# Substitutions in a nanobody against a Micromonospora phospholipase C

The target is phospholipase C from Micromonospora, possibly a single domain of it.

Target sequence: MLDVGGDTGALIIYTGRDQHGREIEISRVDQGGAVRTHSAVRERIVRDGVFHSAVYPDLTAGLYTVWWDEETPAGTISVNGGSIAEFTWPTSPSRSA

Starting nanobody (VHH): QVQLVESGGALVQPGGSLRLSCAASGFTIIFAVMRWYRQAPGKEREWVAGILVILDETKYEDSVKGRFTISRDDARNTVYLQMNSLKPEDTAVYYCAKAKNPDYFDEPAYWGQGTQVTVSS

Folding the sequences together gives this model.
Amino acid sequence: MLDVGGDTGALIIYTGRDQHGREIEISRVDQGGAVRTHSAVRERIVRDGVFHSAVYPDLTAGLYTVWWDEETPAGTISVNGGSIAEFTWPTSPSRSA
Amino acid sequence: QVQLVESGGALVQPGGSLRLSCAASGFTIIFAVMRWYRQAPGKEREWVAGILVILDETKYEDSVKGRFTISRDDARNTVYLQMNSLKPEDTAVYYCAKAKNPDYFDEPAYWGQGTQVTVSS
Repeated sequence: MLDVGGDTGALIIYTGRDQHGREIEISRVDQGGAVRTHSAVRERIVRDGVFHSAVYPDLTAGLYTVWWDEETPAGTISVNGGSIAEFTWPTSPSRSA
Repeated sequence: QVQLVESGGALVQPGGSLRLSCAASGFTIIFAVMRWYRQAPGKEREWVAGILVILDETKYEDSVKGRFTISRDDARNTVYLQMNSLKPEDTAVYYCAKAKNPDYFDEPAYWGQGTQVTVSS
């Protein structure tokens, strides 16, 4: 089995409308929390309806931390090459599962 | 290696139409944010249109809304800009770009070489 995609995918973080405009940071687990990429939650009006999300295009495959704030994780999500990872924004910050 | 190659620029009369193409290689457009920019002589490069491909979400600069349409052909890894009702003020070099973020208009990660569009009678 060959990995033909160059290990690129994307991440969508779904939220409620109450998070509109929030800047949500993510980082690769293997690079720690210092190097972060951010995207803002936007209202998305598409053929299938209206929802709120932050979108991270063109991500290198790997395991990502989704950050609630500067110091608090909201969770982790694996981004696989050739696919779109989907993460649901939690109602409270991540604690030990 | 990432490459973007624009084509389809031409000289047209006001009211005419053109379709620009942006052939991408070295990555797949389906996970990307693709944009068109233009630069008229003596002016700064300005954003024209964009598409967040995974959501099929399109956006347009106000002066081109209703006249220009951005689209894609995933099988050909190509983005298009259909330009209708062209006006002399649309005269510019048009650039395809691969952006870093869907909603943040910092310098794009990669640019094409540009294609000249001239609207003149």

The structures and changes in binding described here are predictions, not measurements. Numbering is sequential along each chain and follows no antibody scheme.

## The site

The target's strands present a nonpolar patch (Ala10, Ile12, Val55, Ile84) and the positive Arg42 and Arg44. Its loops add Gly9, Pro57, Asp58 and Gly82.

The binder meets the uncharged surface with Phe31 and Val33 in CDR1, Leu52, Ile54 and Leu55 in CDR2, and Pro102 in CDR3. Its Glu57 and Asp103 form salt bridges with target Arg44, and its Lys98 pairs with target Asp58.

Every substitution is in the binder and is made on the best design so far.

## Asn101Leu and Asp103Ser

In CDR3, Asn101 grazes target His38, while Asp103 lies against target Arg42 and pairs with Arg44. Predicted affinity decreases sharply, and the starting design stays. The variant cannot be placed reliably. Losing a negative charge beside two arginines is a plausible cause, but neither substitution is tested alone.

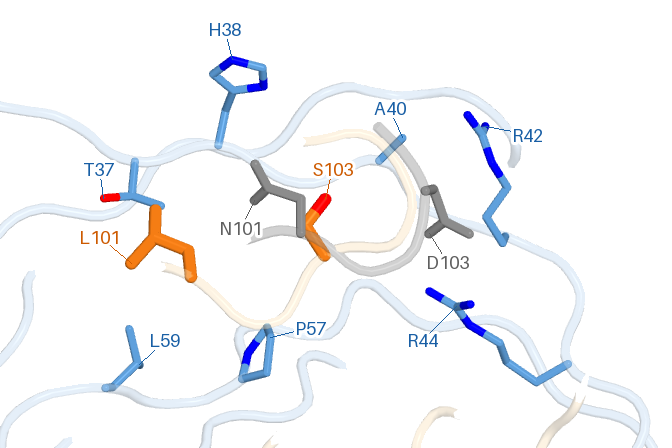
Asn101Leu and Asp103Ser laid onto the earlier pose near target His38, Arg42 and Arg44, with old side chains gray, new ones orange and target residues blue. Each close-up shows one of several predicted models, with close polar atoms joined by dashes; the discussion ignores those that don't recur across predictions.

## Phe31Leu and Glu57Asp

Phe31 covers target Gly9, Ala10 and Gly82 through Ile84, and shares a backbone hydrogen bond with Asp58. Binder Glu57 pairs with target Arg44. This design comes out far behind in the prediction and is dropped. Its binding geometry is uncertain; leucine may fit poorly, or the shorter aspartate may fall short of the arginine.

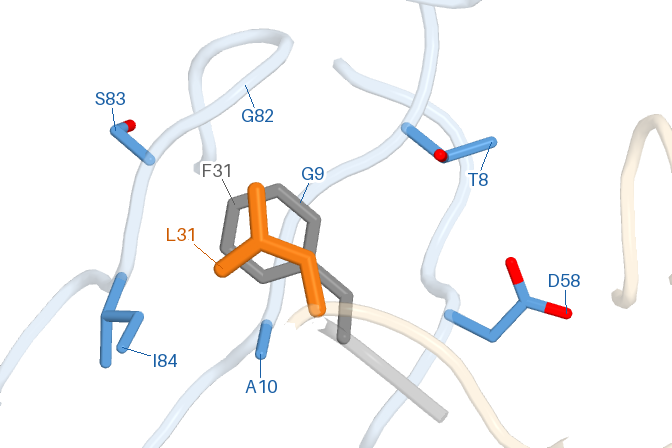
Phe31Leu beside target Gly9, Ala10 and Ile84.

## Phe31Tyr and Glu57Leu

The same ring over target Gly9 and Ala10 gains a hydroxyl, and the acid facing target Arg44 becomes nonpolar. The result is expected to be a weaker binder and is set aside. With no dependable pose, crowding by the hydroxyl and loss of the salt bridge both remain possible explanations.

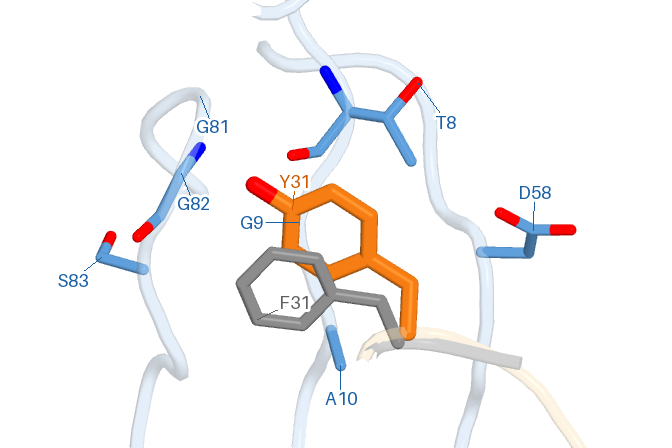
Phe31Tyr laid onto the earlier pose near target Gly9, Ala10 and Gly82.

## Leu52Ile

Leu52 in CDR2 rests on target Val55. With its isomer in place, predicted affinity increases, and Ile52 is carried forward. It only brushes target Arg44 and Val55, and binder Ile54 loses its packing on that valine, so the contacts do not explain the gain.

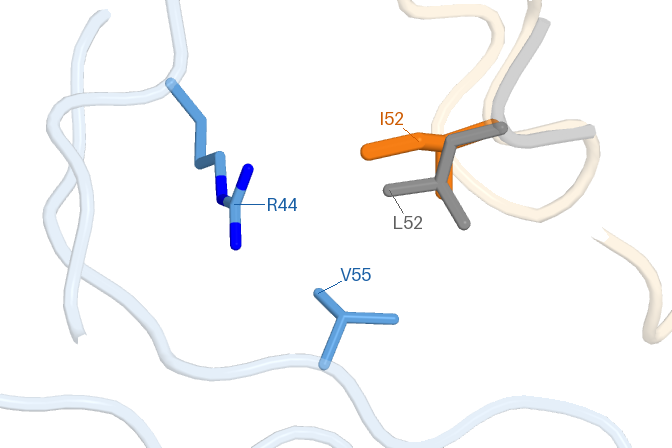
Leu52Ile beside target Arg44 and Val55.

## Ala99Gly and Asn101Gly

In CDR3, Ala99 lightly touches target Asp58, and Asn101 now has no consistent partner. The pair is predicted to be harmful and is not kept. Gly99 retains the light touch, Gly101 grazes target Pro57, and binder Ile54 regains target Val55. Two glycines may make the loop more flexible and costlier to order.

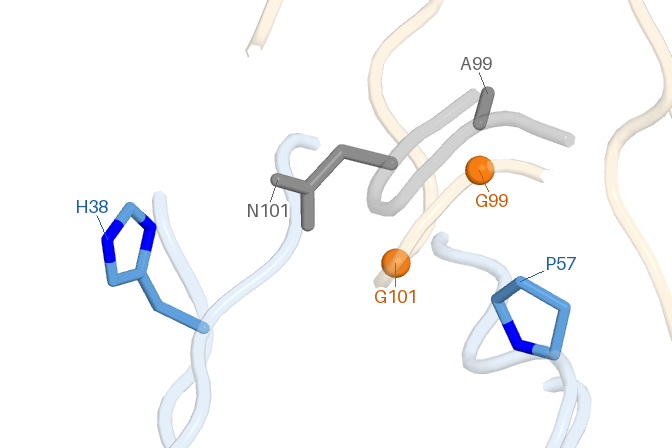
Ala99Gly and Asn101Gly with target His38 and Pro57.

## Tyr104Phe

Tyr104 in CDR3 leans on target His38 and hydrogen-bonds to Glu23. Removing its hydroxyl gives a design far inferior by the score, so tyrosine stays. Phe104 still meets the histidine but cannot make the hydrogen bond, which suggests that the polar tip matters.

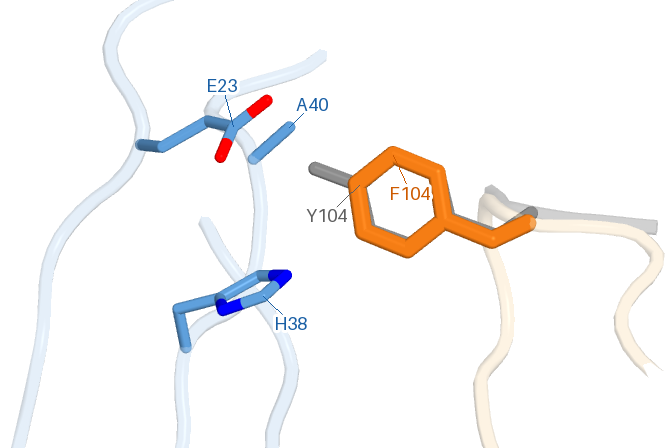
Tyr104Phe near target Glu23 and His38.

## Ile52Tyr

Ile52 has only glancing contact with target Arg44 and Val55. The tyrosine variant is expected to be a much weaker binder and is discarded. No trustworthy pose emerges, perhaps because there is too little room for a ring.

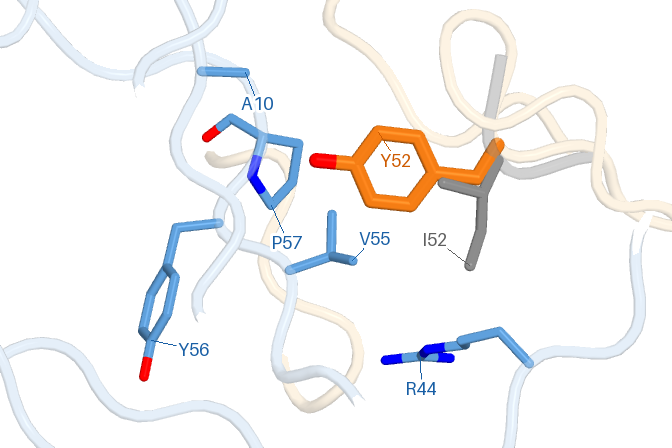
Ile52Tyr laid onto the earlier pose near target Arg44, Val55 and Pro57.

## Ile30Lys and Phe31Val

In CDR1, Ile30 makes no lasting contact, while Phe31 spans target Gly9, Ala10 and Gly82 through Ile84. The pair comes out ahead in the prediction and joins Ile52 in the best design so far.

Lys30 hydrogen-bonds to the backbone of target Gly82. Val31 gives up target Ser83 and Ile84 but keeps its other contacts, and binder Ile54 gains packing on target Ala10, Val55 and Pro57. The new bond may help, or the smaller valine may let CDR2 settle closer; the two effects cannot be separated.

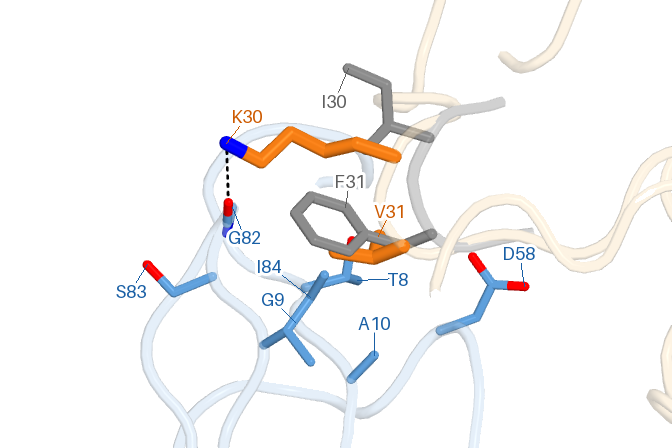
Ile30Lys and Phe31Val near target Gly9, Ala10 and Gly82.

## Val31His

Val31 sits against target Gly9, Ala10 and Gly82, with its backbone bonded to that of Asp58. Histidine is predicted to be very harmful, so valine remains. The complex cannot be modelled with confidence. A polar ring probably suits this close, largely nonpolar contact poorly.

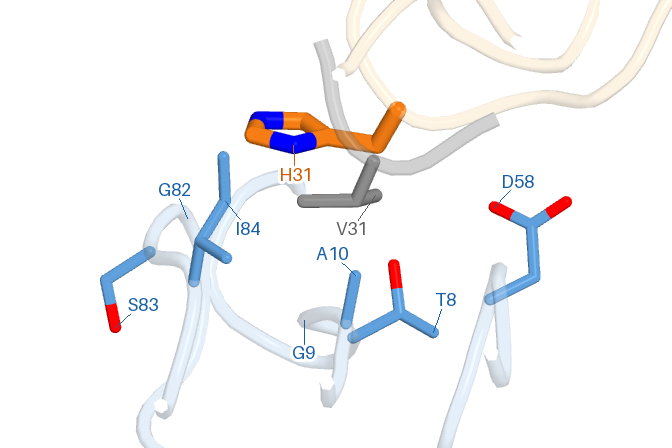
Val31His beside target Gly9, Ala10 and Asp58.

## Ala32Ser and Pro102Gly

Ala32 in CDR1 skims target Pro57 and Asp58, and Pro102 in CDR3 lies on target Val55 and Pro57. Predicted affinity decreases, and the pair is rejected. Ser32 hydrogen-bonds to target Asp58, but Gly102 makes only faint contacts, and binder Asp103 loses its hold on both target arginines. Proline may be needed to keep that neighbour in position.

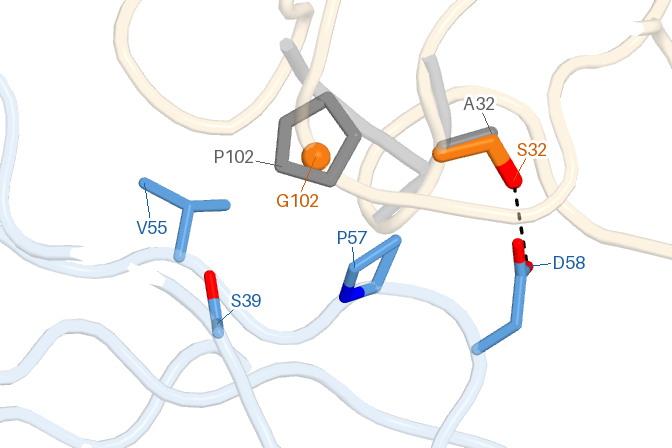
Ala32Ser and Pro102Gly near target Val55, Pro57 and Asp58.

## Val31Phe and Ile52Phe

Val31 contacts target Gly9, Ala10 and Gly82, while Ile52 grazes target Arg44 and Val55. With two phenylalanines, the design falls far behind in the prediction and is dropped. It has no reliable pose. Since Phe31 was accommodated earlier and Tyr52 was not, suspicion falls on the ring at 52, although this pair cannot prove it.

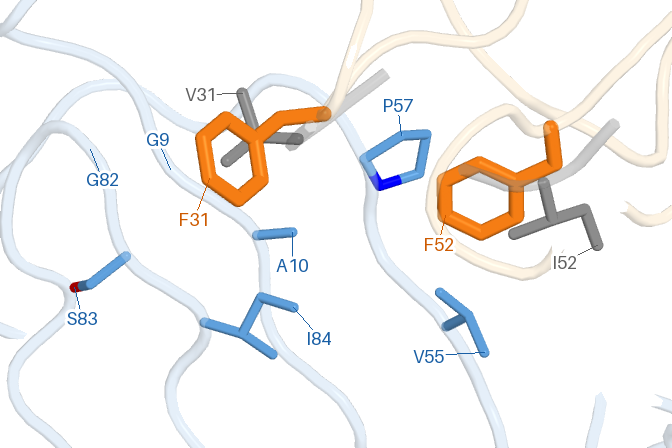
Val31Phe and Ile52Phe with target Ala10, Val55 and Gly82.

## Ala32Ser

Ala32, at the edge of target Pro57 and Asp58, now changes alone. The design is superior by the score, and Ser32 is kept. Its hydroxyl again bonds to target Asp58, the likely source of the gain. This also identifies Pro102Gly as the harmful member of the earlier pair: one substitution can mask another's benefit.

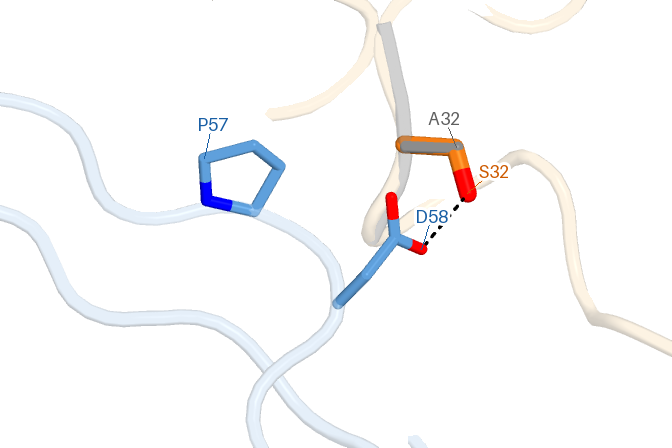
Ala32Ser beside target Pro57 and Asp58.

## Asp103Glu

Asp103 rests against target Arg42 and forms a salt bridge with Arg44. Lengthening it by one methylene decreases predicted affinity greatly, so aspartate stays. Glu103 bridges to both arginines, while binder Val31 loses its packing on target Gly82. The longer side chain may shift the binder, but these contacts hardly account for so large a loss.

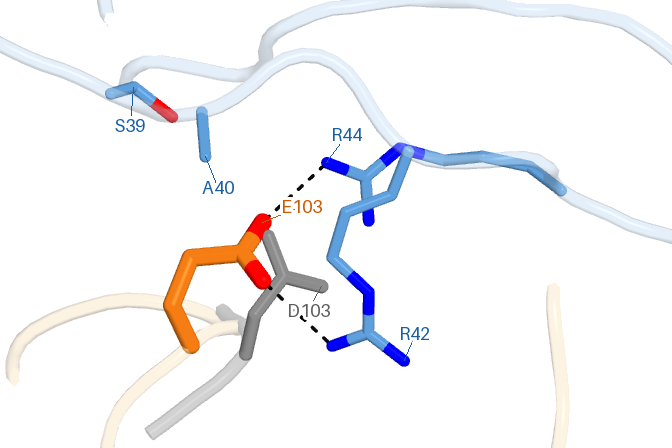
Asp103Glu near target Arg42 and Arg44.

## Thr28Glu and Leu55Ala

Thr28 in CDR1 just reaches target Gly82, whereas Leu55 in CDR2 nestles among target Ile12, Arg44, Phe51 and Val55. The variant is expected to be a weaker binder and is not retained. Both new residues make only marginal contacts. Lost nonpolar packing at 55 is the likelier cause, though Glu28 may contribute.

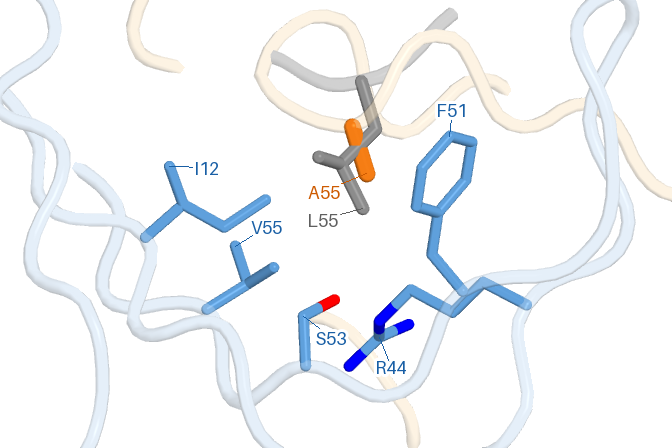
Leu55Ala among target Ile12, Arg44, Phe51 and Val55.

## Ile54Phe and Leu55Ile

In CDR2, Ile54 covers target Ala10, Ile12, Val55, Pro57 and Ile84, and Leu55 meets target Ile12, Arg44, Phe51 and Val55. Together the substitutions are predicted to be helpful, and both are kept. Each position retains its partners, and binder Ile52 now packs against target Val55. The pair probably fills the nonpolar patch more snugly, though neither can be credited alone.

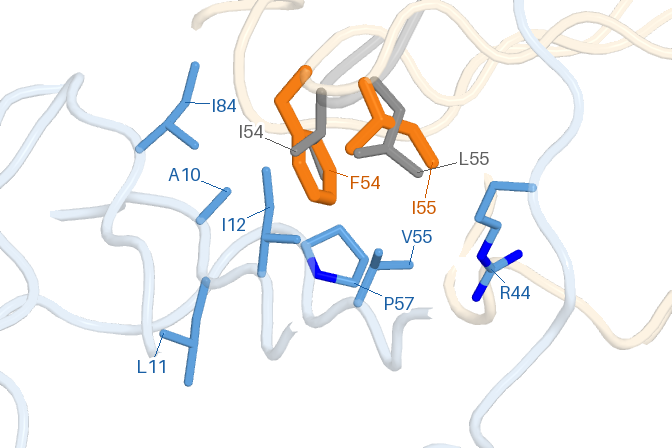
Ile54Phe and Leu55Ile with target Ala10, Ile12, Val55 and Ile84.

## Asp103Trp

Asp103 still lies against target Arg42 and pairs with Arg44. The tryptophan design is inferior by the score and is set aside. Trp103 merely brushes target Arg44, suggesting that bulk does not make up for the lost charge pairing.

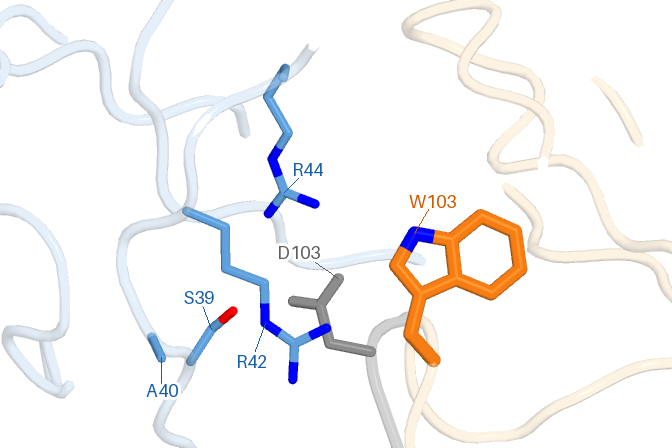
Asp103Trp near target Arg42 and Arg44.

## The final design

The overall best carries Ile30Lys, Phe31Val, Ala32Ser, Leu52Ile, Ile54Phe and Leu55Ile. It is expected to be a much stronger binder than the start, and its interface is modelled with confidence.

Final sequence: QVQLVESGGALVQPGGSLRLSCAASGFTIKVSVMRWYRQAPGKEREWVAGIIVFIDETKYEDSVKGRFTISRDDARNTVYLQMNSLKPEDTAVYYCAKAKNPDYFDEPAYWGQGTQVTVSS

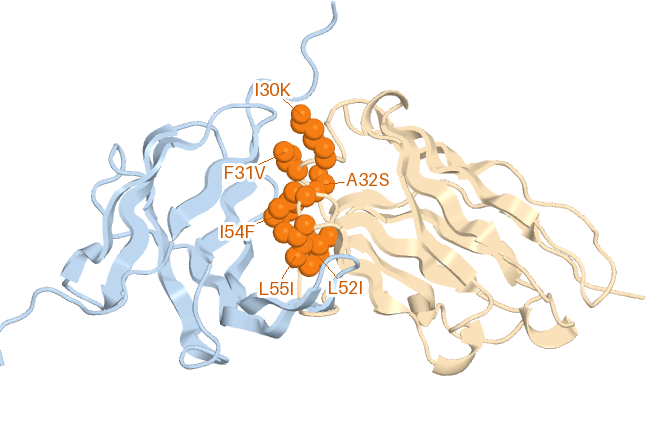
The whole final complex, with the target pale blue, the binder pale orange and side chains that differ from the start as orange spheres.

## What this target wants from a binder

The predictions favor a nonpolar CDR2 over target Ala10, Ile12, Val55 and Ile84, with phenylalanine at binder position 54 and isoleucines at 52 and 55. In CDR1 they favor compact Val31 together with Lys30, which bonds to the backbone of target Gly82, and a small hydrogen-bond donor, Ser32, facing target Asp58.

Around this core, the favored design keeps binder Lys98 paired with target Asp58, and binder Glu57 and the short acid Asp103 paired with target Arg44. It also keeps rigid Pro102 and the hydroxyl of Tyr104, a residue that bonds to target Glu23 earlier and to target Arg42 in the final model.

The predictions argue against rings at binder position 52, histidine at 31, glycine at 102, phenylalanine at 104, and a longer or uncharged residue at 103. With less certainty, because the substitutions come in pairs, they also disfavor leucine or tyrosine at 31, alanine at 55, replacing Glu57, and glycines at 99 and 101.